# Substitutions in a minibinder against a Pseudomonas DUF5629 domain-containing protein

Target, a DUF5629 domain-containing protein from Pseudomonas: MPMTLCEALQGADLLLIDDLHAWQFHYAPSGEPALRIDCQDGSQARHWQFNQAELAAAQYDPGEDCWRLGSHRLQCLGAFSGDNLDSAEGSDSSA

Starting minibinder: NFYPNKRWRLHAIYMIKDGEIVAARPMKNMVMSEKRFYEISDSLERQVAELPGVELFFDVEILN

This is the structural model for those sequences.
């Protein structure tokens, strides 16, 4: 499990922000902004930018399995080969 | 021992506008359950549903 949001972003194929799937995102750890996120929300294009200090301050919420970045919730979805992905999801547990 | 494995590998997502690919999101190693794939694909399709002439194509492979 990544220790920081920055580590999670490096491994992510997909990103969610506030339950929206990002159409694209760009993480540049030395850049300004360090993270740029573009989403389509129906007919409305939405964009976010975060600097490195903001990313470094993000906190993981294990209860919701997300990163809290300011007022936003980010989820980094990525697979690492040779490890468990979501294979434990065979159980029908919906709580 | 036989454990059926319904794993789906997502290779890329393409945005198509008016018959043209306008963007591509290649995936490095995105393997997921069928359930998770439909959750992701349904959500993304709803997010673009109101854009005229826009479709998504999910380049996916079902693994055995």
């Amino acid at each position: 499990m990544p220790m920081t949001l920055c580590e999670a972003l490096q491994g992510a194929d997909l990103l969610l922000i506030d339950d929206l799937h990002a159409w694209q995102f760009h993480y540049a750890p030395s850049g300004e902004p360090a993270l740029r996120i573009d989403c389509q929300d129906g007919s409305q294009a939405r964009h976010w930018q975060f600097n490195q200090a903001e990313l470094a301050a993000a906190q993981y919420d294990p209860g919701e399995d997300c990163w809290r970045l300011g007022s936003h919730r980010l989820q980094c979805l990525g697979a690492f080969s040779g490890d468990n992905l979501d294979s434990a999801e065979g159980s029908d547990s919906s709580a | 021992n036989f454990y059926p494995n319904k794993r789906w590998r997502l290779h890329a997502i393409y945005m198509i506008k008016d018959g043209e690919i306008v963007a591509a999101r290649p995936m490095k190693n995105m393997v997921m359950s069928e359930k998770r794939f439909y959750e992701i694909s349904d959500s993304l399709e709803r997010q673009v549903a109101e854009l005229p002439g826009v479709e998504l194509f999910f380049d996916v492979e079902i693994l055995n």

All structures and outcomes reported here were predicted by computation, and none was verified by measurement.

## Contacts from the binder's second strand, loops and helix

The first variant was A23E+M27W. In the binder, A23 on the second strand lay against target W23, and M27 in the following loop touched target D13 and L14. Predicted affinity decreased relative to the parent, the starting design. The variant could not be placed reliably, so either the new charge or the bulkier ring may have been responsible.

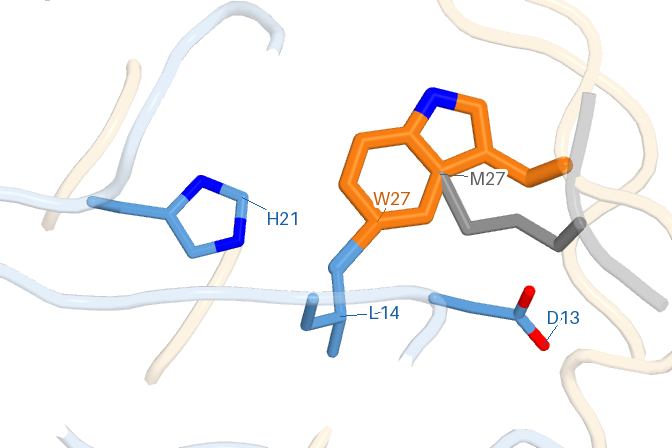
M27W near target D13, L14 and H21, with the old side chain in gray, the new one in orange and target residues in blue. These views use one predicted model apiece and draw its polar contacts as dashes; only those that persist from model to model count as bonds in the text.

K35F+L51F replaced a helix lysine that grazed target E89 and a loop leucine that rested on target Q40. According to the model, the pair likely diminished binding greatly. No dependable arrangement of the complex emerged, and the effects of the two phenylalanines could not be separated.

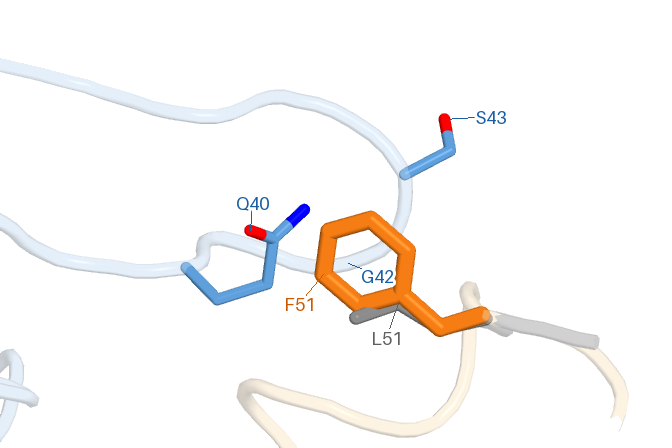
L51F, laid onto the parent's pose, with target Q40, G42 and S43.

M30H altered a binder loop residue nestled against target L14 and L77. For the binder carrying it, association was predicted to be disfavored relative to the parent. Its new contacts were uncertain, but a polar imidazole probably suited the two leucines less well than a flexible, nonpolar methionine.

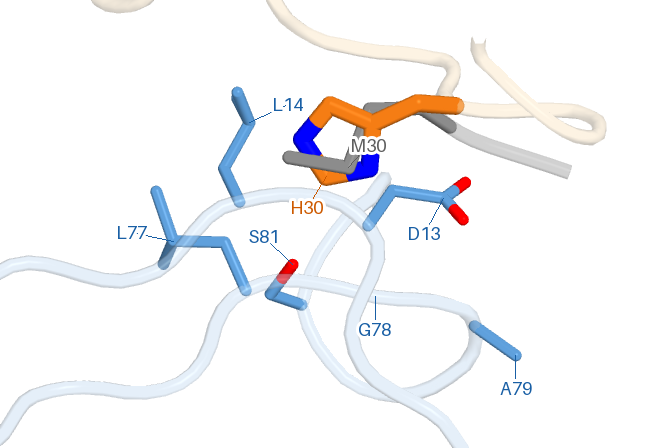
M30H among target residues including D13, L14 and L77.

S43N+Q47N changed the binder's helix, where S43 only brushed target H21. Binder Q47 lay against target L20 and H21, hydrogen-bonded to the backbone of target H21 and Q40, and shared a backbone-to-backbone bond with target G42. The substitutions left the modelled hold looser than the parent's. The binding geometry was unresolved; the shorter N47 may have fallen short of glutamine's partners, although N43 could also have contributed.

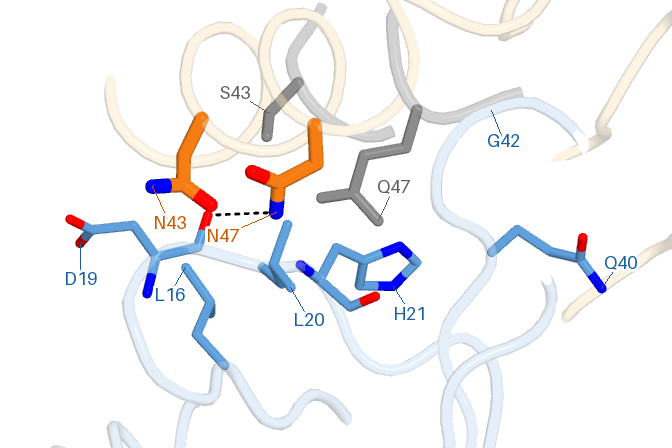
Q47N and S43N with target D19, L20, H21, Q40 and G42.

M27R replaced the binder methionine that contacted target D13 and L14. Assessed against the target, this variant showed a large loss in computed affinity and had no well-defined placement. Although arginine could in principle pair with target D13, nonpolar contact with target L14 may have mattered more.

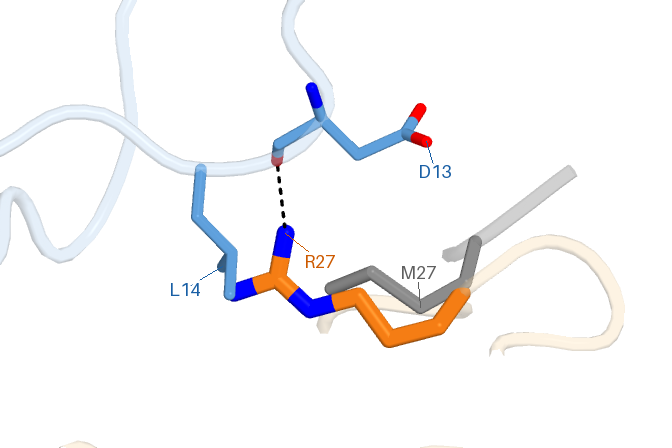
M27R beside target D13 and L14.

N1H+A23G changed the binder's first residue, which had no persistent target contact, and removed the methyl group lying against target W23. Predicted affinity increased, and this variant became the parent. Binder H1 still had no stable partner, and G23 only skimmed the tryptophan. Extra room for that ring may have helped, but the contacts did not explain the gain, and neither substitution was tested alone.

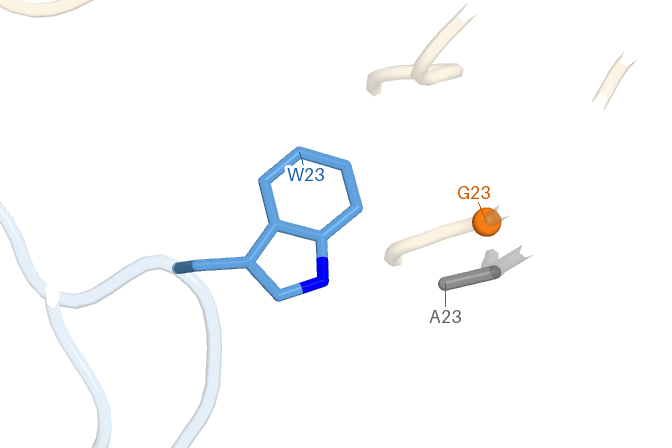
A23G next to target W23.

## The binder's N-terminal loop and the loop facing target Q40

P4K+L51Q replaced binder P4, in marginal contact with target S93, and binder L51, which leaned on target Q40. The model indicated that the pair likely weakened binding. K4 made no lasting contact, whereas Q51 stayed against target Q40 and hydrogen-bonded to it and to the backbone of target G42. Such bonds may not have repaid the cost of stripping water from the amide.

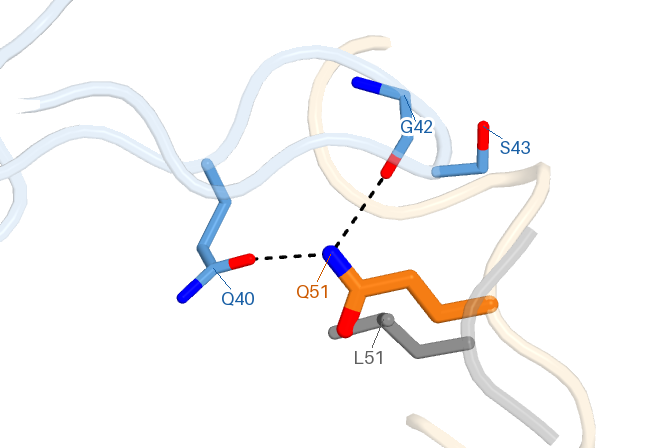
L51Q with target Q40, G42 and S43.

P4K was then made alone, again removing the proline that grazed target S93. Its predicted association was on par with the parent's, and it was not retained. The lysine found no consistent partner, suggesting that this position mattered little and that L51Q had caused the preceding loss.

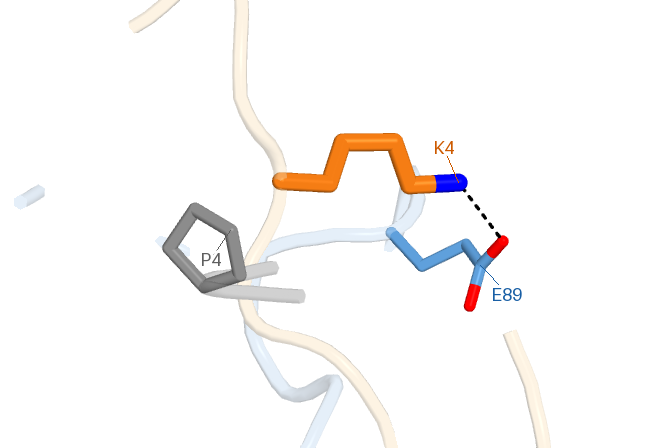
P4K near target E89, with the parent binder laid onto the new pose.

L51Y put an aromatic ring in place of the binder leucine resting on target Q40. It left the predicted hold much looser than the parent's, and the binder could not be positioned with confidence. Together with the phenylalanine and glutamine variants, this suggested that the site preferred a moderately sized aliphatic side chain.

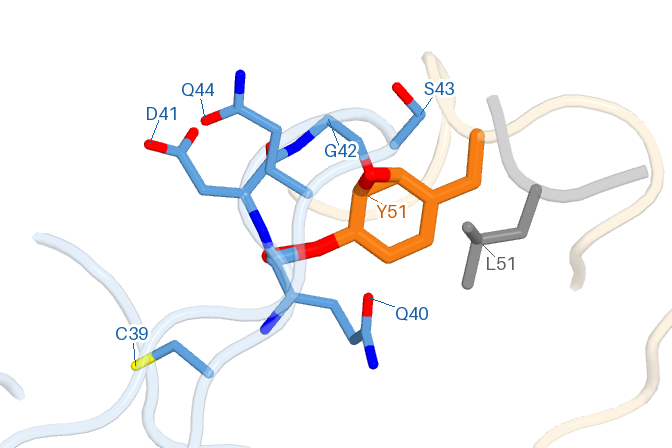
L51Y beside the target stretch from C39 to Q44.

## The target surface around L14 and H21

M32Q+I40F combined a change on the binder's third strand, where M32 had no regular target contact, with one in the helix, where I40 touched target L14 and H21. The variant showed a loss in computed affinity. F40 kept both partners, Q32 hydrogen-bonded to target S81, and binder M30 gained a backbone hydrogen bond to target D13. These contacts did not account for the loss, though the larger ring may have fitted less comfortably.

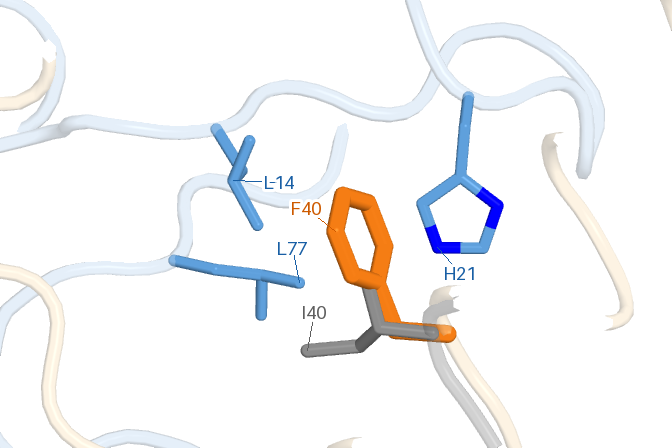
I40F with target L14, H21 and L77.

R7Q+Q47V replaced binder R7, a first-strand residue without a stable target partner, and binder Q47, which engaged target L20, H21, Q40 and G42. Predicted affinity fell sharply relative to the parent, and no reliable complex was obtained. Valine cannot form side-chain hydrogen bonds and is less suited to helices, making Q47V a plausible cause, although it was not isolated.

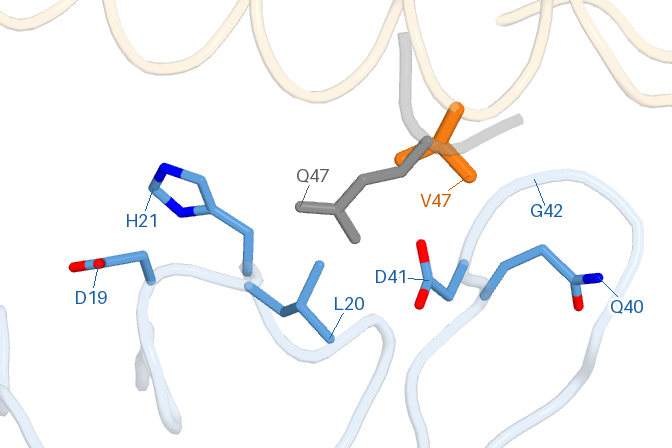
Q47V, laid onto the parent's pose, with target L20, H21, Q40 and G42.

P4K+M30G changed the binder proline near target S93 and removed the side chain that lay on target L14 and L77. By the model's account, the pair likely diminished binding. The binder shifted on the target, with G30 making only faint contact with target D13 and K4 no sustained contact. Because P4K alone had been neutral, loss of the methionine's hydrophobic contacts was the probable cause.

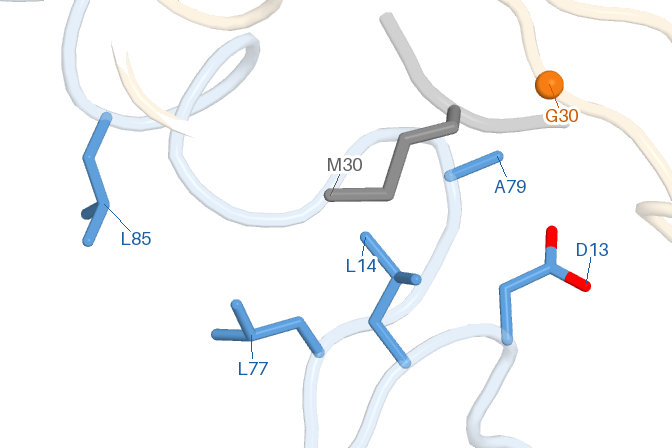
M30G with target D13, L14, L77, A79 and L85.

L44M exchanged a leucine in the binder's helix that sat against target H21. For the binder carrying it, association was predicted to be strongly favored over the parent, and it became the new parent. M44 touched the same histidine, while binder I40 lost its contact with target L14. No added contact explained the gain; the unbranched, flexible methionine may simply have fitted the imidazole better.

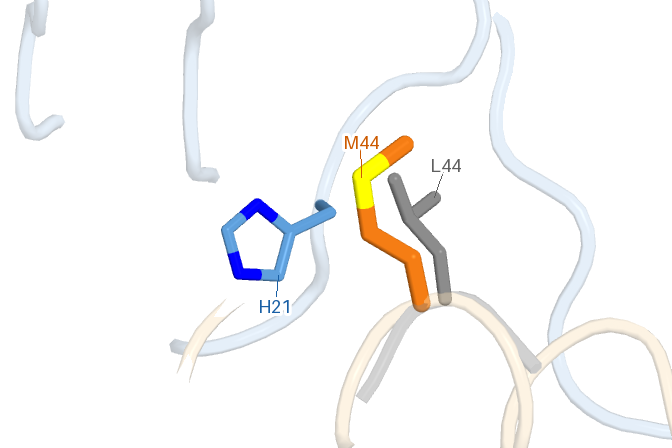
L44M against target H21.

M44W enlarged that same binder residue, whose only partner was target H21. It left the modelled hold far looser than the parent's. W44 hydrogen-bonded to target H21 and touched target H21, A22 and W23, but binder R25 lost contact with target Q24. The rigid indole probably crowded the site and disturbed its neighbors, despite reaching more of the target.

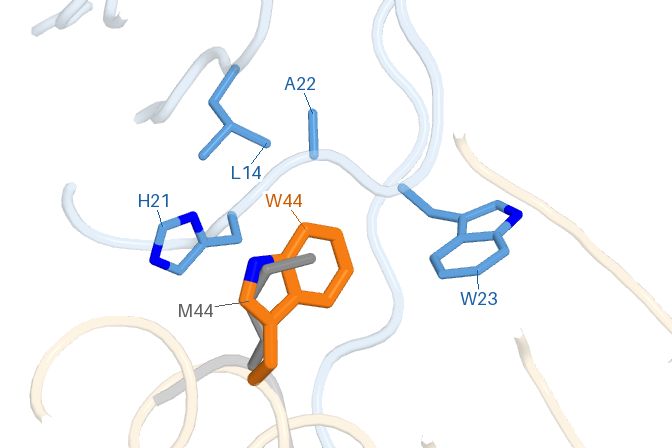
M44W with target L14, H21, A22 and W23.

## Polar contacts near target D13 and H21

K28R+S43H altered binder K28, a loop residue whose backbone hydrogen-bonded to target D13, and binder S43, which scarcely reached target H21. The variant showed a gain in computed affinity and became the parent. R28 kept the backbone bond and added a salt bridge to target D13 and hydrogen bonds to the backbone of target Q10 and A12. H43 lay against target H21 and bonded to the backbone of target D19. Both side chains apparently reached unused polar groups, but their separate contributions were unknown.

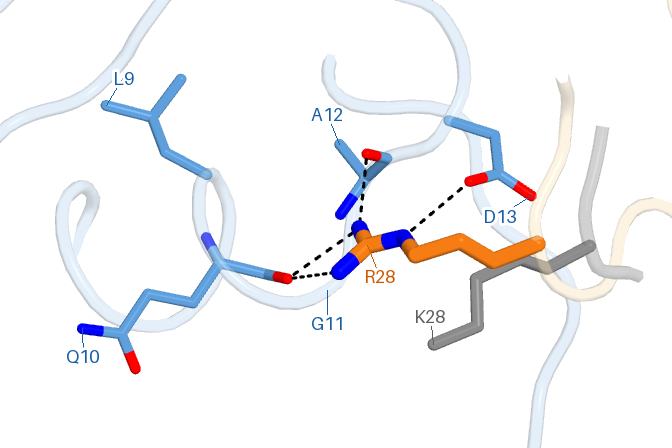
K28R with target Q10, G11, A12 and D13.

R25V+Q47H replaced binder R25, which hydrogen-bonded to the backbone of target D13 and W23 and lay along target W23 and Q24. It also replaced binder Q47, the partner of target L20, H21, Q40 and G42. Predicted affinity decreased greatly relative to the parent, and the binding mode was left uncertain. Loss of hydrogen bonds to the target backbone at either position could have been responsible.

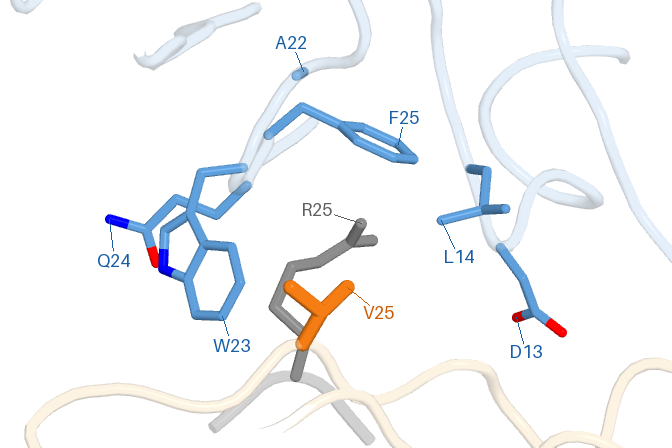
R25V, laid onto the parent's pose, with target D13, L14, W23 and Q24.

## The interface as a whole

The best design carried N1H+A23G+K28R+S43H+L44M. It was predicted to bind far better than the starting design, through a confidently modelled interface.

Final minibinder: HFYPNKRWRLHAIYMIKDGEIVGARPMRNMVMSEKRFYEISDHMERQVAELPGVELFFDVEILN

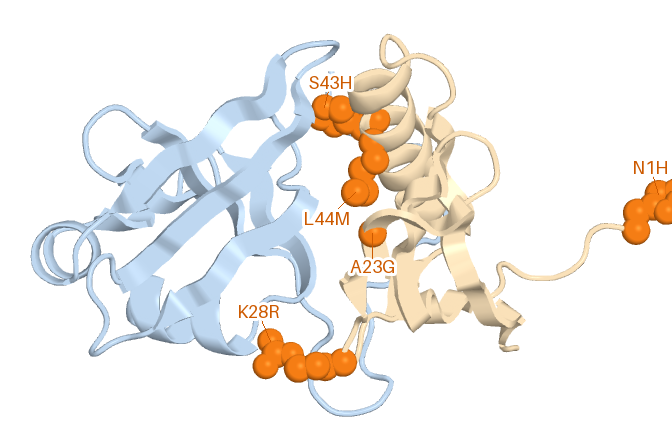
The whole final complex, with the target in pale blue, the binder in pale orange and side chains that differ from the start as orange spheres.

The predictions favored long polar side chains that reached the target's backbone: binder R25 at target D13 and W23, and binder Q47 at target H21 and Q40. Both were changed only in double substitutions, so their importance was inferred. Binder R28 and H43, favored as a pair, extended this pattern. Salt bridges joined binder R28, R9 and R36 to target D13, D83 and D86, respectively, although R9 and R36 were never varied.

Among these polar contacts, the predictions favored nonpolar side chains of moderate size: binder M27 and M30 on target L14, with M30 also on target L77; binder I40 and especially M44 on target H21; and binder L51 on target Q40. A very small residue appeared to suit binder position 23, opposite target W23. The changes to avoid, some seen only in pairs, were aromatic rings at binder positions 27, 40, 44 and 51, polar or charged residues at 27, 30 and 51, and shorter side chains at 25, 30 and 47. Added hydrogen bonds did not by themselves improve predicted binding; the side chain apparently also had to match its site in size and polarity.